# Mutating a minibinder against a bacterial MmcQ-like protein

The target is a bacterial MmcQ-like protein.

Target sequence: MTLDNFQAFCLSLPDVTEEFPFGPDTLVYKVKGKMFALAGIDTFESINLKCDPEEALELRERYQAVVPGYHMNKKHWNTVHLDHSIGDTMLRDWIKRSYDLVRASLPKKDR

Starting minibinder: MTAEELLRALERLIRRMMRRMRRAGVSRRIRRKVRRRMRRLVRRAVASGDPKEEVFRRVRRLLILIFQWYLRRAR

Folding the sequences together gives this model.
């Protein structure tokens, strides 16, 4: 997955904004103001995704590229290394899962 | 638009942004870092294979967001 493909997929989802809230290297996608995906743009070697805590542990055990979220709440966030071991279809699925998880946590009026 | 037209348009935008940052007092060290970051984004975008107009809009958006972040800090 390239940075451009990552950007295009995130922006294809409803109500998504693209921001640099933590500095010019950290690209963040939010749904209705809540983060669901983050990446460093200088190297683009990993992405951070929100995940159900039990699923997050299972993914870390199953996939060497999946580790506890760097600089994020490790219970709810994974870092996925873009080392080509995870296919783009699966990455898009995981991005969509993160988006859905975050959207489901919004106040009823924002869903 | 062609790949060459895409690159030229994005490079013109970067040059304008660098001039505006210099006028706003952003140091040469920071401007060189920002230009390198922006050019890296442009290089990656050219490899995408998507329609060039869509690539232009997406990359331009990122360049503007980065540019605005640095201008806000310069104040």
């Amino acid at each position: 997955m390239t940075l451009d493909n990552f950007q295009a997929f995130c922006l294809s989802l409803p109500d998504v904004t693209e921001e640099f809230p933590f500095g010019p290297d950290t690209l963040v996608y939010k749904v209705k103001g809540k983060m669901f995906a983050l990446a460093g743009i200088d190297t683009f070697e990993s992405i951070n995704l929100k995940c159900d805590p039990e699923e997050a542990l299972e993914l870390r055990e199953r996939y060497q590229a999946v580790v506890p979220g760097y600089h994020m709440n490790k219970k709810h966030w994974n870092t996925v290394h873009l080392d080509h071991s995870i296919g783009d279809t699966m990455l898009r699925d995981w991005i969509k899962r993160s988006y859905d998880l975050v959207r489901a946590s919004l106040p009823k009026k924002d869903r | 638009m062609t790949a060459e037209e895409l690159l030229r348009a994005l490079e013109r935008l970067i040059r304008r942004m660098m001039r505006r940052m210099r006028r706003a007092g952003v140091s040469r060290r920071i401007r060189r870092k920002v230009r390198r970051r922006m050019r890296r984004l442009v290089r990656r975008a050219v490899a995408s294979g998507d329609p060039k107009e869509e690539v232009f809009r997406r990359v331009r958006r990122l360049l503007i967001l980065i540019f605005q972040w640095y201008l806000r800090r310069a104040r």

Every structure here is a computed model, and every verdict on binding is a prediction drawn from the modeled interface, not a measurement.

## 1. R37Y and L65Y

The first mutant combines R37Y and L65Y, and it is predicted to bind far worse than the starting design, our initial incumbent. Binder Arg37, in helix 2, lies against target Pro24, Asp25 and Ile41 and forms a salt bridge with Asp42. Binder Leu65, in helix 3, rests on target Glu18 and Phe20. The mutant has no reliable pose, so lost charge and added bulk are both plausible causes, and they cannot be separated.

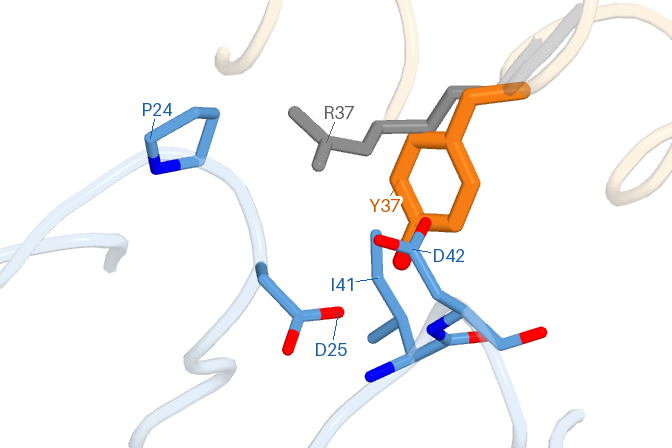
R37Y laid onto the earlier design's pose, with the old side chain gray, the new one orange, and target Pro24, Asp25, Ile41 and Asp42 blue. In every panel, a dashed line is a polar contact in that particular model; the description keeps to bonds found in a majority of the models.

## 2. I66S

I66S is predicted to be severely damaging. The incumbent's Ile66, in helix 3, sits against target Phe20, a loop residue. With serine there, no convincing complex emerges. A small polar side chain probably covers that aromatic ring poorly.

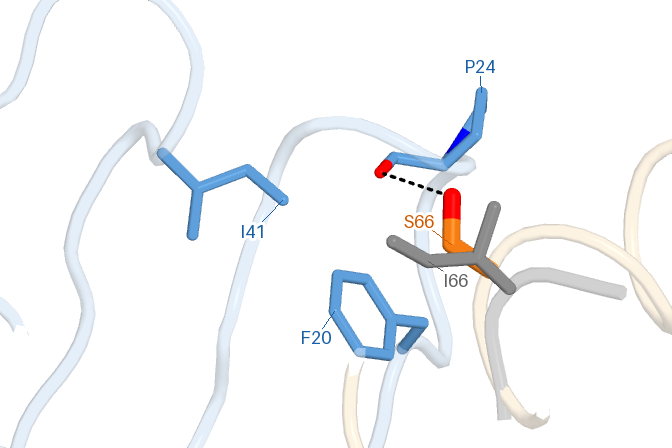
I66S with target Phe20, Pro24 and Ile41.

## 3. L62Y

With L62Y, the design underperforms in silico by a wide margin. Binder Leu62 nestles among target Gln7, Glu18, Phe20 and Leu27, while the tyrosine mutant cannot be placed with confidence. The likely explanation is that a long, rigid ring with a hydroxyl does not fit a space that suits leucine.

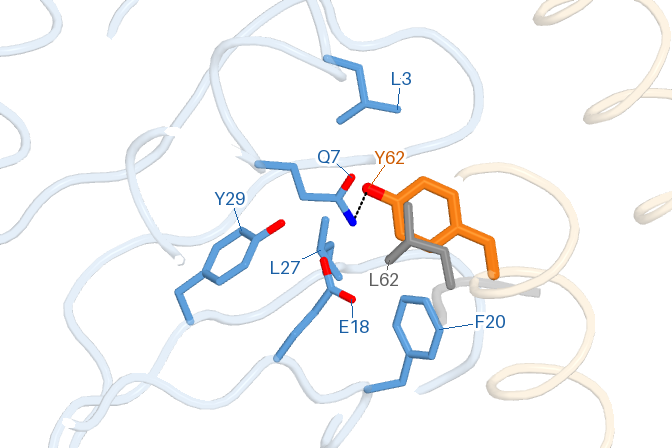
L62Y with nearby target residues, including Gln7, Glu18, Phe20 and Leu27.

## 4. W69V

W69V is predicted to bind worse. Binder Trp69, late in helix 3, lies over target Gly23 and Pro24, where a flat ring can approach the loop backbone closely. The mutant's pose is uncertain, but valine is presumably too short to cover that surface.

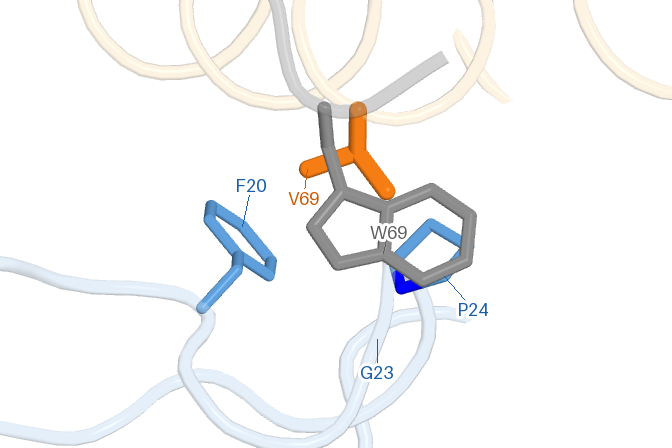
W69V with target Phe20, Gly23 and Pro24.

## 5. L65A

Predicted binding falls sharply with L65A. Alanine removes most of the binder side chain that meets target Glu18 and Phe20, and no dependable pose remains. Together with I66S, this suggests that the area around target Phe20 needs substantial hydrophobic cover.

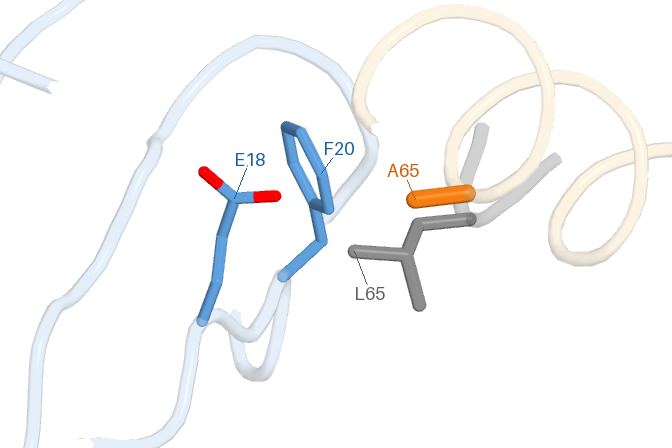
L65A with target Glu18 and Phe20.

## 6. R61Y and L62K

The pairing of R61Y with L62K is predicted to be very damaging. Binder Arg61 forms a salt bridge with target Glu18, which tyrosine cannot do, and lysine at 62 would bring a charge toward target Phe20 and Leu27. Either could hurt, and without a trustworthy model of the complex, neither can be singled out.

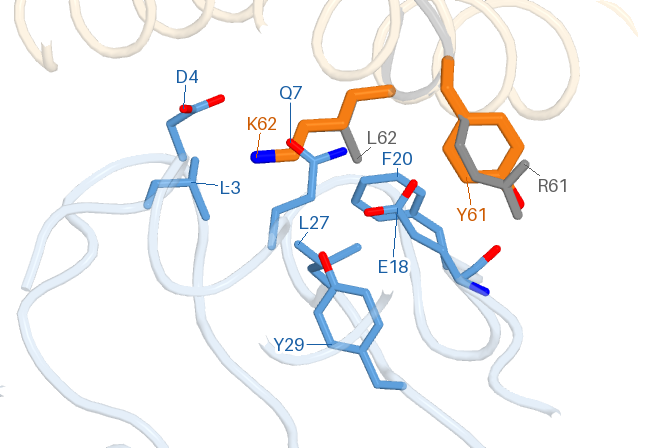
R61Y and L62K laid onto the earlier design's pose, with target residues including Gln7, Glu18, Phe20 and Leu27.

## 7. R61H and L62F

R61H with L62F underperforms heavily in silico, again without a settled pose. Histidine is short and mostly neutral, so it is a doubtful partner for target Glu18. Phenylalanine keeps binder position 62 hydrophobic but may crowd it, as tyrosine might have. The two effects remain entangled.

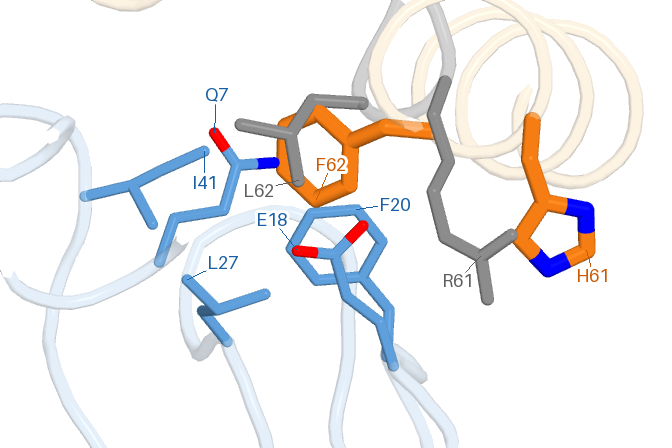
R61H and L62F with target Gln7, Glu18, Phe20, Leu27 and Ile41.

## 8. R44K

R44K is predicted to weaken binding. Binder Arg44, in helix 2, hydrogen-bonds to the backbone of target Ile41, Asp42 and Thr43 and leans on Thr43. Lysine keeps the charge, yet its complex is poorly defined. This site probably depends on arginine's broad guanidinium group, which can reach several backbone carbonyls at once.

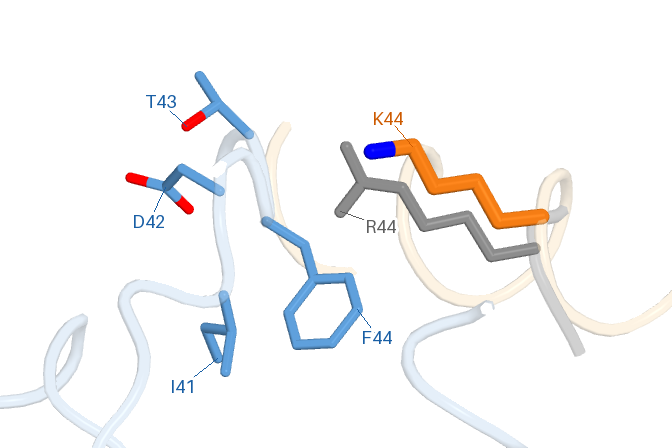
R44K with target Ile41, Asp42, Thr43 and Phe44.

## 9. R40L

R40L is predicted to be tolerated, scoring about level with the incumbent, which stays. Binder Arg40, in helix 2, both touches target Asp42 and forms a salt bridge with it. Leucine keeps only the touch, while binder Arg37 gains a salt bridge to target Asp25. Either that compensates, or the original bridge contributes little.

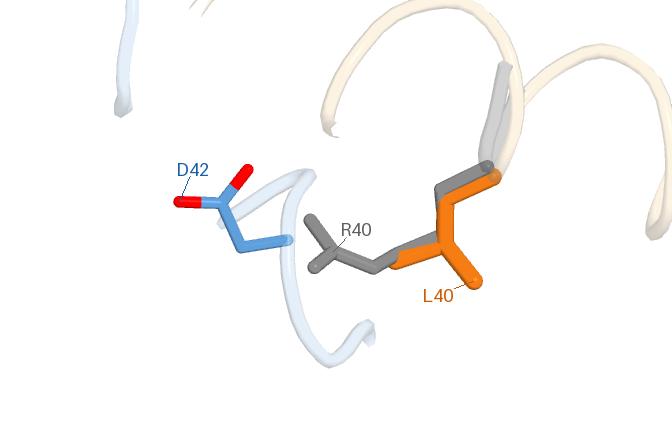
R40L with target Asp42.

## 10. R40N

R40N leaves predicted binding essentially unchanged and is not carried forward. Asparagine makes no lasting contact with the target. That favors the simpler reading of mutant 9: the bridge from binder position 40 is dispensable, perhaps because binder Arg37 also pairs with target Asp42.

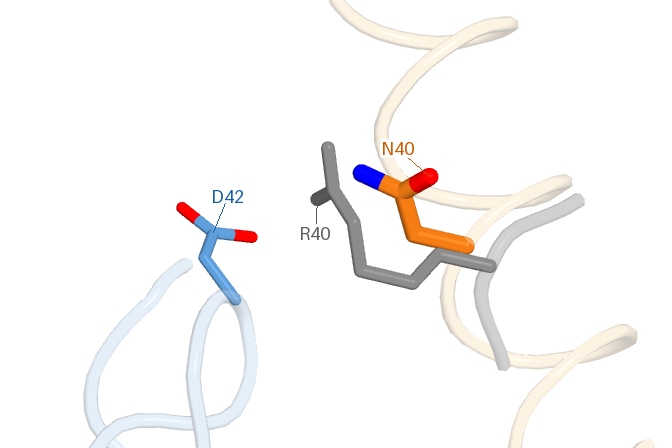
R40N with target Asp42.

## 11. Y70I

The Y70I mutant underperforms in silico. Binder Tyr70, in helix 3, rests against target Pro24, whereas isoleucine makes no stable contact. Farther away, binder Ser48 stops nestling against target Asp4. Aromatic rings stack well on proline, so hydrophobicity alone seems insufficient here.

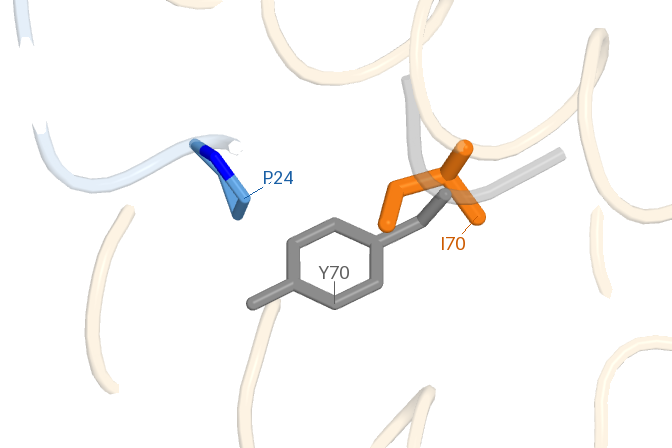
Y70I with target Pro24.

## 12. M17L and W69V

Together, M17L and W69V are predicted to be damaging, and the pose is unresolved. Binder Met17, in helix 1, has no regular contact with the target. W69V alone gave a similar result, so losing the ring over target Gly23 and Pro24 is explanation enough, and M17L offers no evident rescue.

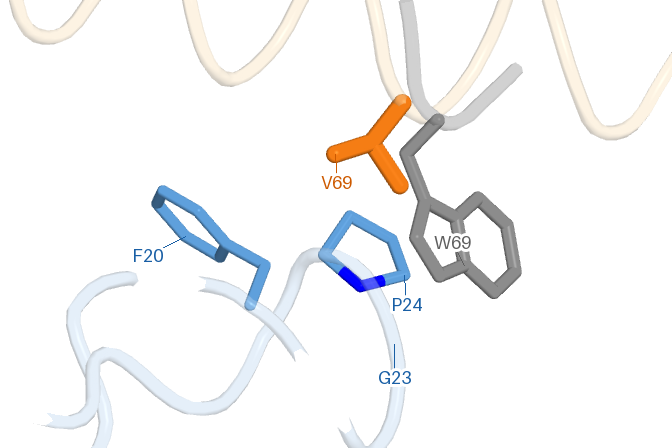
W69V with target Phe20, Gly23 and Pro24.

## 13. V59R

V59R is predicted to be advantageous and becomes the incumbent. Binder Val59, in helix 3, has no sustained target contact, but arginine reaches target Asp4 and forms a salt bridge.

The surroundings shift too. Binder Ser48 loses its hydrogen bond and packing with target Asp4, binder Asp50 no longer sits close to that like charge, and binder Trp69 picks up target Phe20. The new charge pair and the relieved repulsion plausibly outweigh the losses.

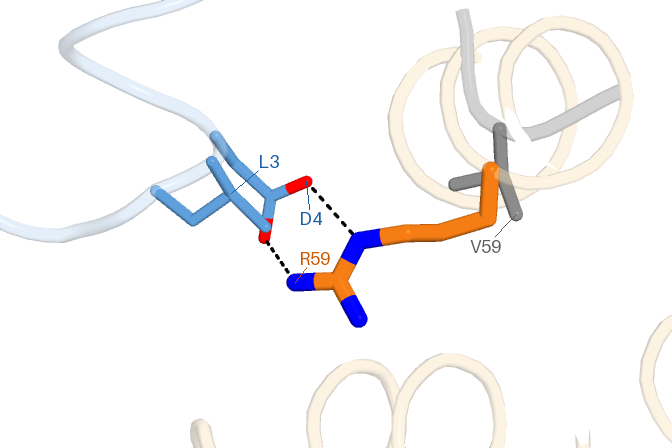
V59R with target Leu3 and Asp4.

## 14. R37K and D50L

Adding R37K and D50L gives a mutant that outperforms the incumbent in silico, so both are kept. In the V59R design, binder Arg37 touches target Pro24 and pairs with Asp42. Lysine retains these contacts and adds, on the target, a backbone hydrogen bond to Pro24, packing with Ile41 and a salt bridge to Asp25.

In the binder's loop, Asp50 had no persistent contact, whereas Leu50 settles against target Asp4 and removes a negative charge from its vicinity. Binder Ser48 returns to target Asp4 and binder Arg58 reaches target Leu11. Meanwhile, binder Val55 leaves target Asp4, and binder Leu62 loses target Gln7 and Glu18. Both mutations make chemical sense, but the gain belongs to the pair.

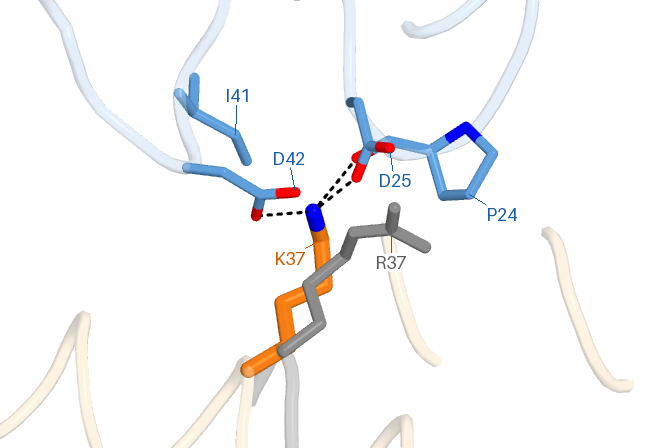
R37K with target Pro24, Asp25, Ile41 and Asp42.

## 15. R59K

With R59K, the design is predicted to bind worse, so arginine stays. Lysine still forms the salt bridge to target Asp4, and binder Leu62 even regains target Gln7 and Glu18. The contacts do not account for the drop, though arginine may offer better reach or geometry.

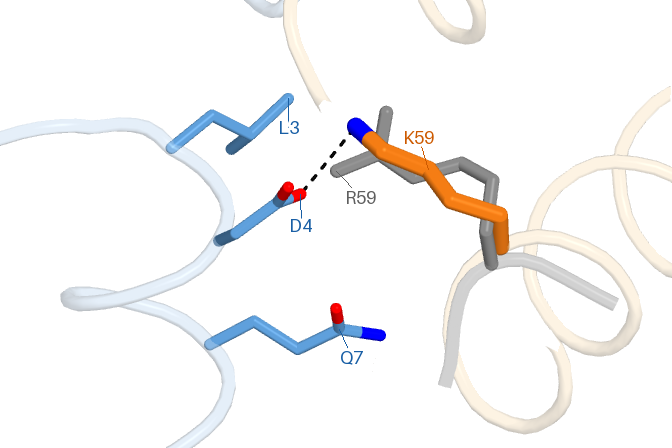
R59K with target Leu3, Asp4 and Gln7.

## 16. R40K and G49D

R40K with G49D is predicted to bind better and takes over as incumbent. Binder Lys40 keeps arginine's salt bridge to target Asp42 and adds a hydrogen bond to its backbone. In the binder's loop, Gly49 had no consistent contact, and Asp49 only grazes target Asn5.

Binder Arg44 gains contact with target Leu3 but loses its backbone hydrogen bond to target Ile41, and binder Lys37 lets go of target Ile41 and Asp42. The new hydrogen bond may help, but position 40 was indifferent to earlier changes and Asp49 could act on the loop's shape, so neither mutation can claim the credit.

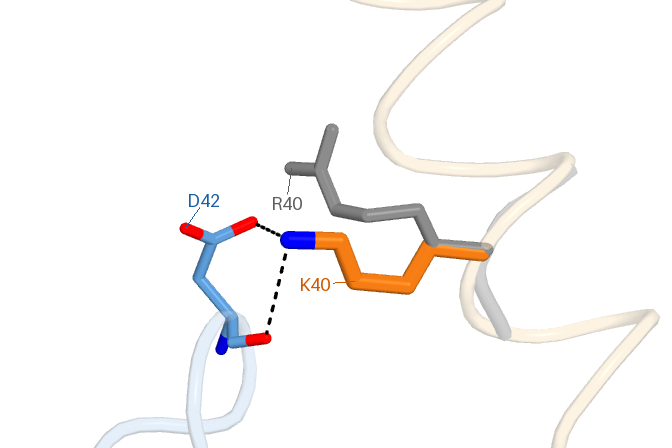
R40K with target Asp42.

## The best design

The best design overall is mutant 16, carrying R37K, R40K, G49D, D50L and V59R. It has a confidently modeled interface and is predicted to bind far better than the start.

Final sequence: MTAEELLRALERLIRRMMRRMRRAGVSRRIRRKVRRKMRKLVRRAVASDLPKEEVFRRRRRLLILIFQWYLRRAR

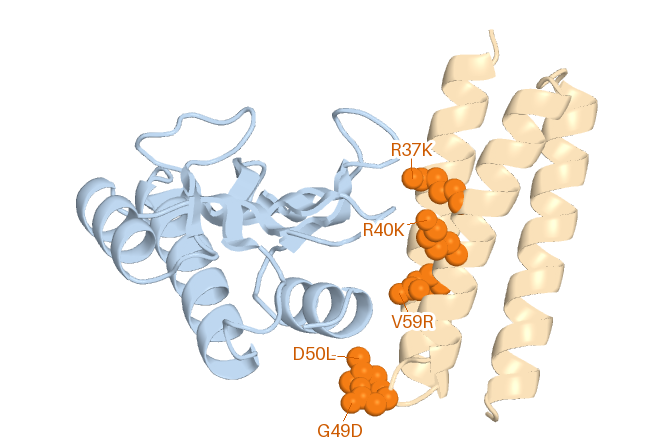
The final complex, with the target pale blue, the binder pale orange and side chains that differ from the start as orange spheres.

## What this target wants

The predictions favor a hydrophobic center on binder helix 3: Leu62, Leu65 and Ile66 around target Phe20, followed by aromatic Trp69 and Tyr70 over the target's Gly23–Pro24 loop. Binder Leu41, against target Ile41, and binder Arg58, along target Gln7, Ala8 and Leu11, also contribute contacts but were never mutated.

Around that center, the models favor positive charges facing the target's acids: binder Arg59 for Asp4, Lys37 for Asp25, Lys40 for Asp42 and Arg61 for Glu18. Binder position 40 is forgiving, while the evidence for Lys37, Lys40, Arg61 and uncharged Leu50 comes only from double mutants. Binder Arg44 appears to anchor the target's backbone at Asp42 and Thr43.

On these predictions, avoid small side chains at binder positions 65 and 66, tyrosine at 62, and short aliphatic replacements for the rings at 69 and 70. Do not treat lysine as interchangeable with arginine either: at 44 and 59, the swap keeps the charge and still lowers predicted binding.